Substitutions in a nanobody against an archaeal chagasin domain protein

The starting design is a 115-residue nanobody (VHH) with no reliably predicted position on its target, a proteinase inhibitor I42 chagasin domain-containing protein from unclassified Theionarchaea. All structures and binding outcomes here come from computation, and none has been measured.

The target sequence, which may be one domain of the protein: MSKINVKTKKEFTISLDASPTTGYTWEARFDETMLQLKEKMFEPHSSAIGGGGIETFTFIPAREGETDIIMHYKRPWEEKVVEEKKFQIFITE

The starting nanobody: QVQLVESGGALVQPGGSLRLSCAASGFTVRSNVMRWYRQAPGKEREWVAGMSSSGDATSYEDSVKGRFTISRDDARNTVYLQMNSLKPEDTAVYYCNVLLEQDYWGQGTQVTVSS

Residues are numbered sequentially along each chain, rather than by an antibody scheme. Every substitution is in the nanobody, and each variant is compared with the template, the best design up to that point.

The first variant, G50E in CDR2, decreases predicted affinity. It adds a charged side chain where there was none, but neither version settles on the target convincingly, so no contact can account for the loss. The starting design remains the template.

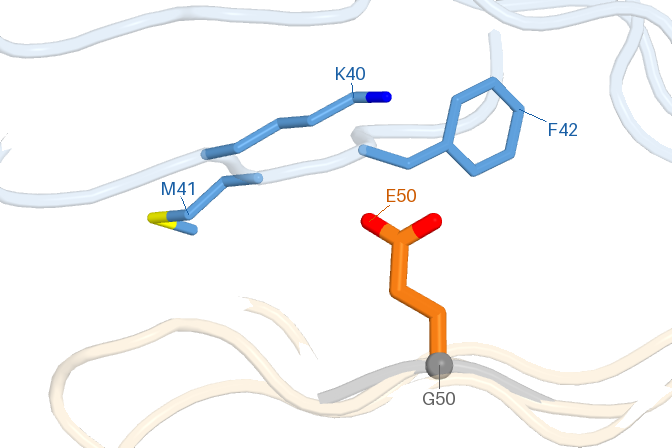
G50E near target K40, M41 and F42, with the old binder laid onto the new pose, the old side chain gray, the new one orange and target residues blue. Only one of the repeated predictions is pictured each time, with dashes for its possible hydrogen bonds; the discussion ignores those that don't recur across predictions.

With S59V, also in CDR2, the modelled interface deteriorates. A small hydroxyl side chain becomes branched and hydrophobic. The placement is uncertain before and after, leaving the cause open, and serine stays.

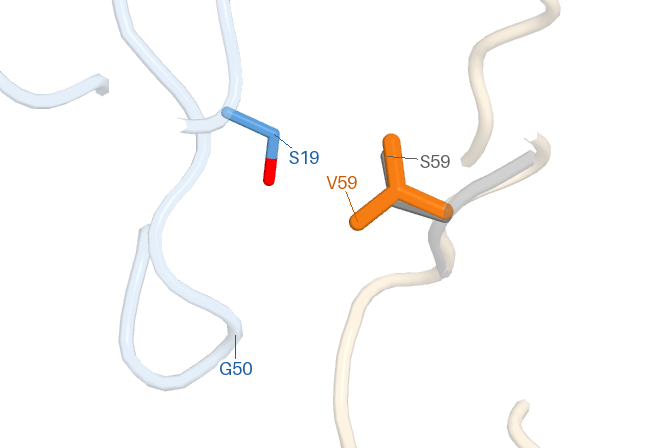
S59V with target S19 and G50, the old binder laid onto the new pose.

R35L in CDR1 has a negative predicted effect. Leucine removes a positive charge and the side chain's ability to donate hydrogen bonds, though there is still no dependable structure to show whether this is the reason. Arginine is kept.

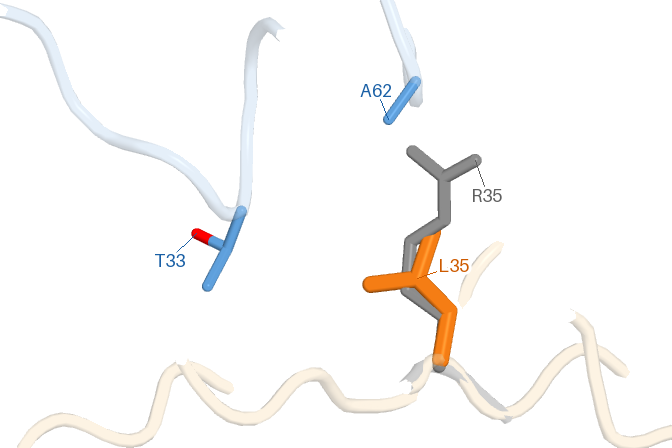
R35L with target T33 and A62, the old binder laid onto the new pose.

A57R in CDR2 increases predicted affinity. The nanobody now takes up a well-defined position, with R57 lying against W77 in a loop of the target. Arginine reaches much farther than alanine, and its flat, charged tip is a good partner for an aromatic ring, which may be what anchors the complex. This variant becomes the template, and its contacts give a basis for interpreting further substitutions.

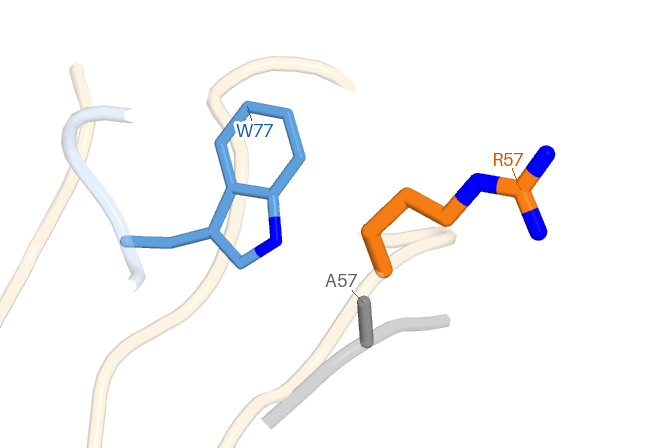
A57R with target W77.

Q102S in CDR3 leaves predicted affinity essentially unchanged. The glutamine rests against target E32, while the shorter serine has no consistent partner. That contact apparently contributes little, a reminder that a residue can touch the target and still be replaceable. The template keeps Q102.

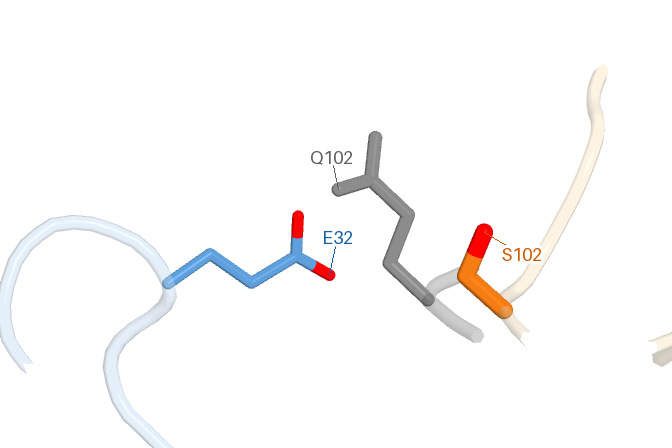
Q102S with target E32.

With R35Y, the modelled interface deteriorates sharply. In the template, R35 of CDR1 forms a salt bridge with target E27 and a hydrogen bond to the backbone of target P76, despite lying near the like charges of target R29 and K74. With tyrosine, the nanobody can no longer be placed reliably. Neither tyrosine nor the earlier leucine can pair with an acid as arginine does, which suggests that its charge and reach matter here. R35 stays.

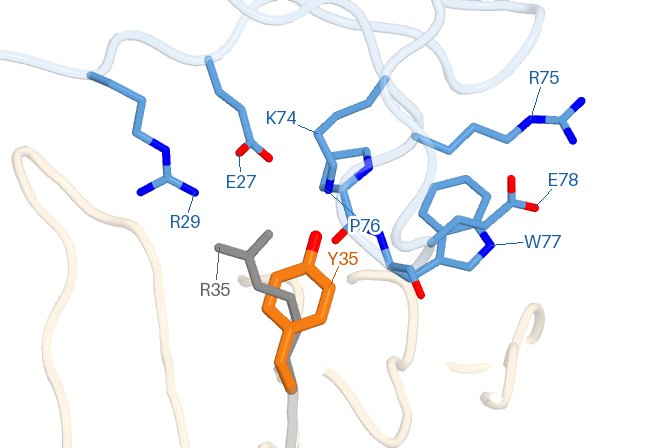
R35Y laid onto the earlier design's pose, with target E27, R29, K74 and the R75 to E78 stretch.

S52W in CDR2 has a strongly negative predicted effect. The serine sits against target W77, and the tryptophan variant has no clear binding position. Two aromatic rings can stack well, but only if there is space, and a spot filled by serine probably cannot take so large a group. The substitution is dropped.

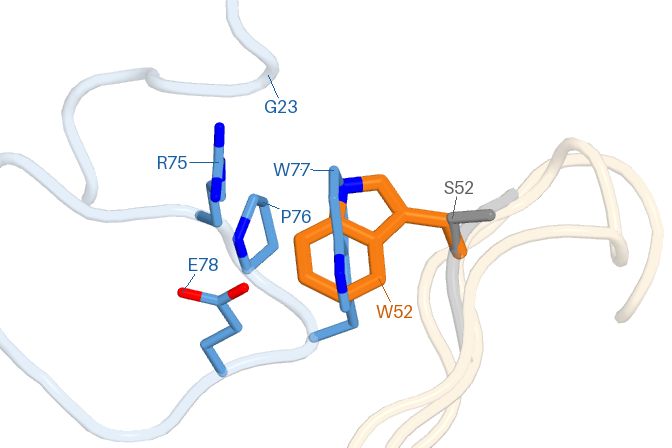
S52W laid onto the earlier design's pose, with target G23, R75, P76, W77 and E78.

S52V decreases predicted affinity steeply. Valine is only modestly larger than serine, and its hydrophobic surface might seem to suit target W77, yet the defined arrangement is lost again. The fit may be too close even for a small branched side chain, or the hydroxyl may help shape CDR2. Serine is retained.

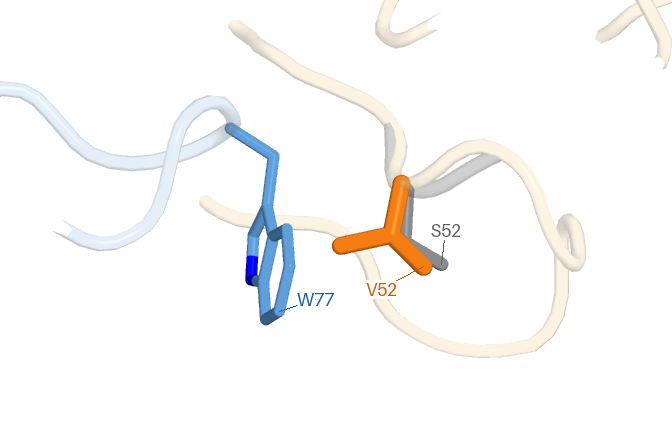
S52V laid onto the earlier design's pose, with target W77.

For S59E, the predicted effect is large and negative. In this template, S59 of CDR2 touches target W77 and E78, whereas the variant's placement is uncertain. Glutamate would bring extra length and a negative charge next to the acidic E78. Since the uncharged valine also fared poorly here, albeit in the starting design, repulsion may not be the whole explanation. The template is unchanged.

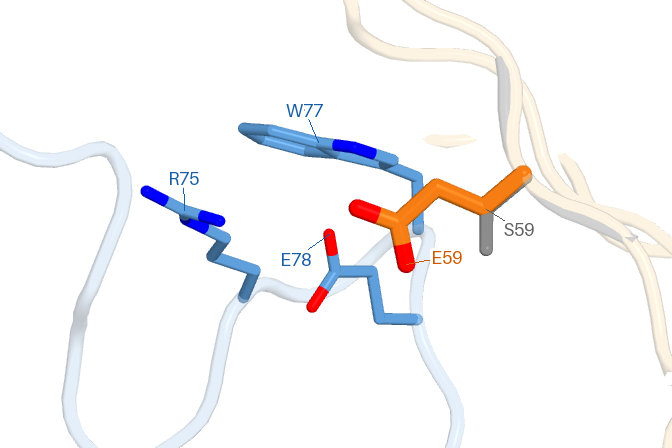
S59E laid onto the earlier design's pose, with target R75, W77 and E78.

V33K in CDR1 causes a large decrease in predicted affinity. Valine lies against the rings of target P76 and W77, a natural setting for a compact hydrophobic group. Lysine would put a long, charged chain there, and the model no longer finds a trustworthy arrangement. V33 stays.

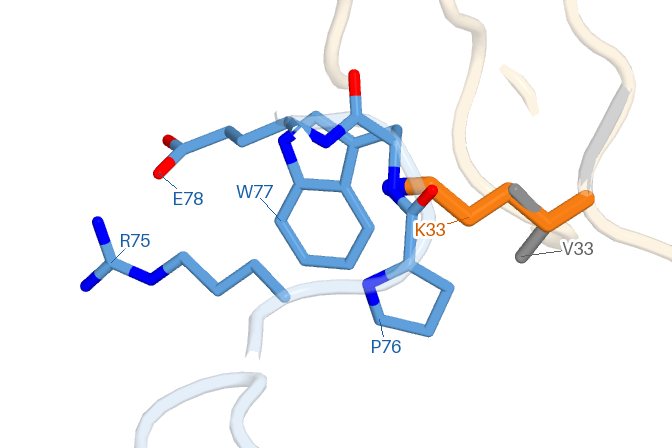
V33K laid onto the earlier design's pose, with target R75, P76, W77 and E78.

With S52R, the modelled interface deteriorates severely. Serine's contact with target W77 gives way to an unresolved placement, although arginine at position 57 suits that same tryptophan. Aromatic, branched and charged replacements have all lost ground at position 52, and all are larger than serine, so limited space is the simplest inference. Serine is kept.

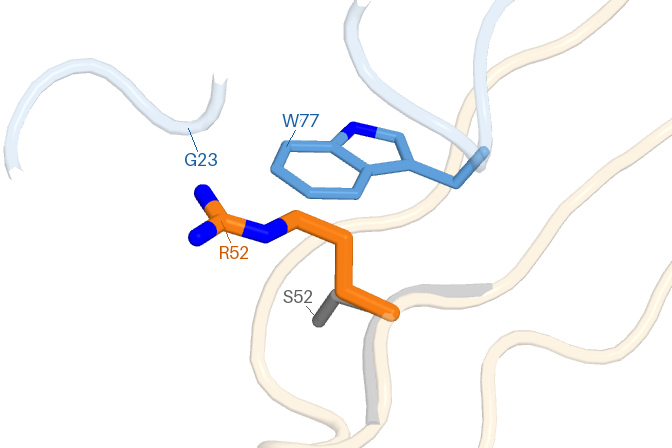
S52R laid onto the earlier design's pose, with target G23 and W77.

S59R has a strongly negative predicted effect. Arginine could in principle pair with target E78 and lie over W77, the residues that serine touches, but the variant has no dependable position. With both charges disfavored at position 59, size looks a likelier problem than the sign of the charge. S59 remains.

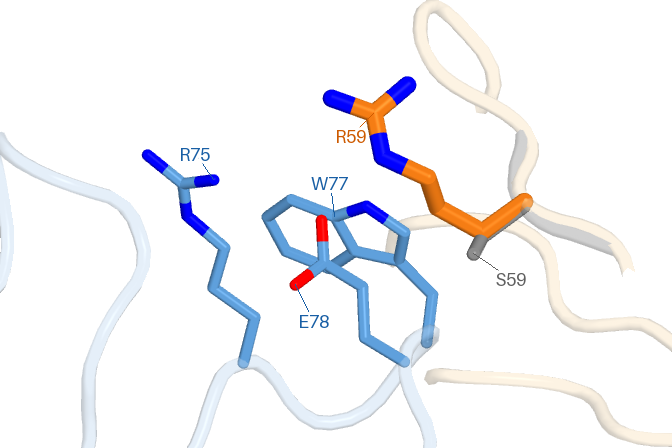
S59R laid onto the earlier design's pose, with target R75, W77 and E78.

L99I in CDR3 decreases predicted affinity. Leucine rests against target E27, the strand residue that also pairs with the nanobody's R35, and with isoleucine the placement becomes doubtful. The two side chains have the same composition, but isoleucine branches closer to the backbone, so shape probably makes the difference. The template keeps leucine.

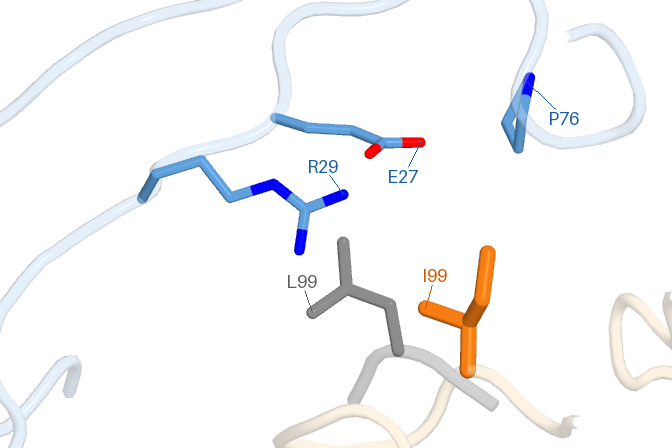
L99I with target E27, R29 and P76.

R30S in CDR1 increases predicted affinity. Neither the arginine nor the serine makes a lasting contact with the target, so the contacts do not explain the gain. An indirect effect on loop shape or overall charge is possible. The substitution is carried forward, giving the template R30S/A57R.

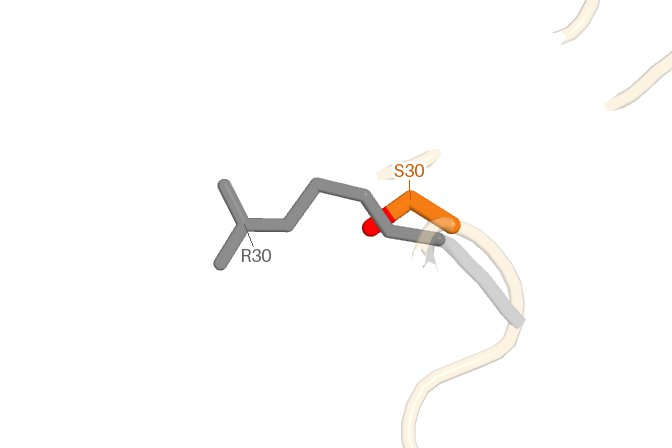
R30S, with no target residue near enough to be drawn.

S59T decreases predicted affinity sharply. In the current template, S59 makes a hydrogen bond to the backbone of target W77. Threonine keeps the hydroxyl and adds just a methyl group, yet the nanobody loses its well-defined position. Together with the valine, glutamate and arginine results, this points to a site with very little spare room. Serine stays.

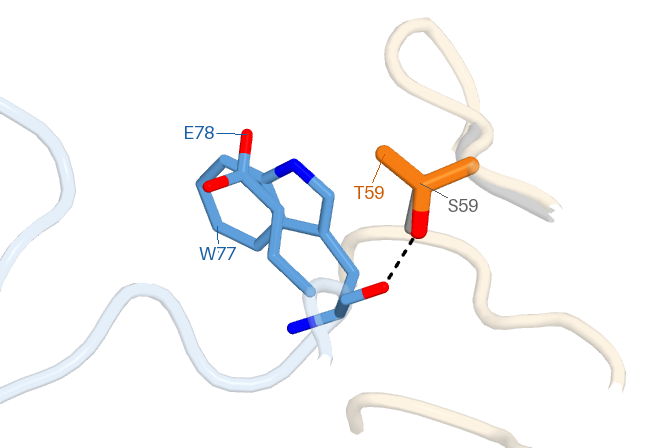
S59T with target W77 and E78.

With E101G in CDR3, the modelled interface improves greatly. The glutamate only grazes target F30 and L37, while the glycine forms a hydrogen bond from its own backbone to that of F30. Glycine's flexibility and lack of a side chain probably let the loop approach more closely, and removing a negative charge may also help near target E32.

The change spreads across the interface. Nanobody L99 now reaches target R29, and Y104 forms a hydrogen bond to target E32 as Q102 loses touch with it. Nanobody V33 no longer contacts target W77, and S59 trades its hydrogen bond with that residue for a packing contact. The gain may therefore reflect this resettling as well as the new backbone bond. R30S/A57R/E101G becomes the template.

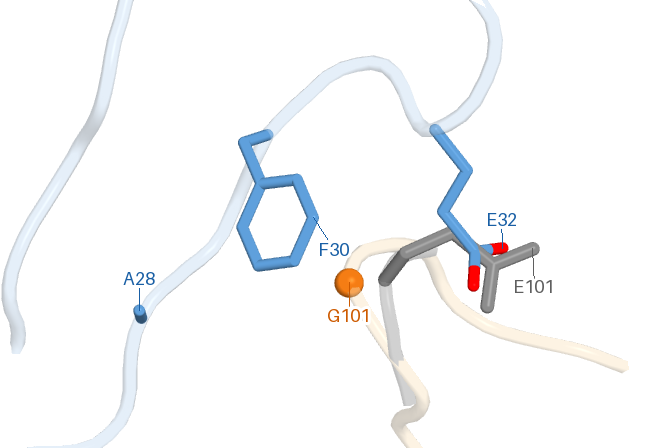
E101G with target A28, F30 and E32, the old binder laid onto the new pose.

S31T in CDR1 has an essentially neutral predicted effect. Neither side chain engages the target consistently. The hydrogen bond from nanobody S59 to the backbone of target W77 returns without a clear benefit, which suggests that this bond is not by itself why serine is favored at position 59. The template keeps S31.

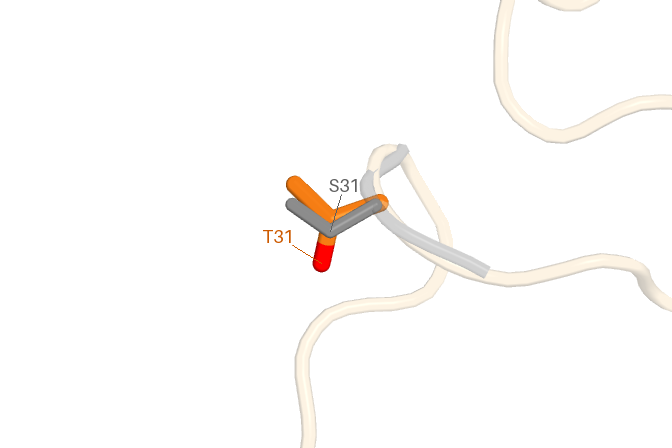
S31T, with no target residue near enough to be drawn.

With V33R, the modelled interface deteriorates drastically. Valine in CDR1 still sits against target P76, and the arginine variant cannot be placed with any certainty. Like lysine, arginine is both long and positive, so crowding, repulsion from the nearby target K74 and R75, or both could be responsible. Valine is retained.

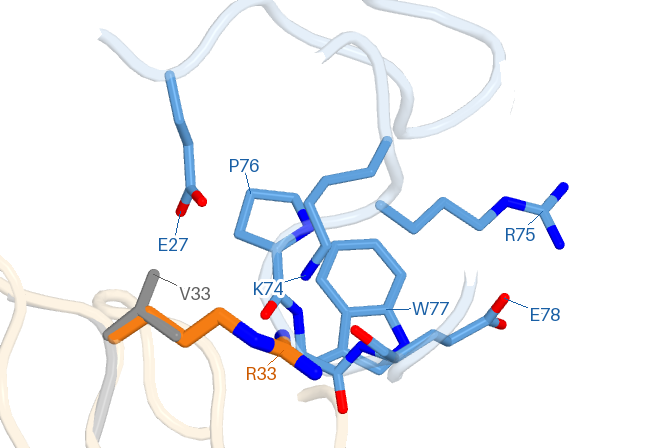
V33R laid onto the earlier design's pose, with target E27, K74, R75, P76, W77 and E78.

The best design overall is R30S/A57R/E101G. Its predicted affinity is far higher than that of the starting design, and its interface is modelled with confidence.

Its sequence: QVQLVESGGALVQPGGSLRLSCAASGFTVSSNVMRWYRQAPGKEREWVAGMSSSGDRTSYEDSVKGRFTISRDDARNTVYLQMNSLKPEDTAVYYCNVLLGQDYWGQGTQVTVSS

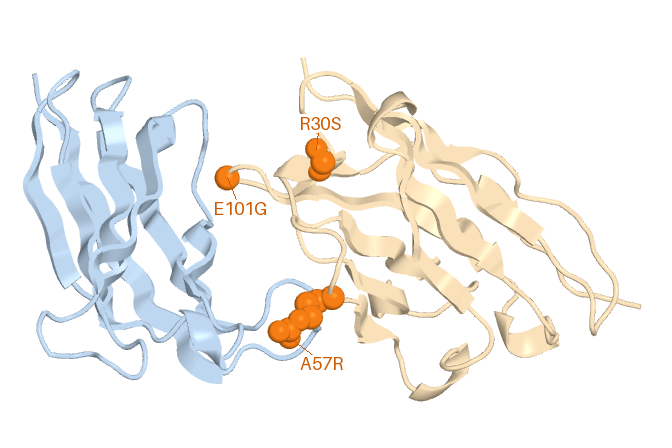
The whole final complex, with the target pale blue, the nanobody pale orange and the side chains changed by R30S/A57R/E101G as orange spheres.

The predictions favor a binder that holds two neighboring parts of this target. At the target loop from P76 to E79, they favor a long arginine at nanobody position 57 against W77, small serines at 52 and 59 beside the same tryptophan, and a compact valine at 33 against P76. Framework W47 covers target E78 and E79, though it was never varied.

Along the target strand and loop from E27 to E32, they favor arginine at nanobody position 35, pairing with E27 while also bonding to the P76 backbone, leucine at 99 against E27 and R29, and glycine at 101 for backbone contact with F30. Nanobody D103 forms a salt bridge with target R29 and Y104 a hydrogen bond with target E32, but their contributions are likewise untested. Serine is preferred to arginine at position 30 for reasons the contacts do not reveal, and positions 31 and 102 tolerate the modest changes tried.

The models argue against enlarging the serines at 52 and 59, placing a long positive side chain at 33, giving up the arginine at 35, or moving the branch point at 99. Against this target, they reward a close match in size and shape, and even an apparently conservative substitution can cost predicted affinity.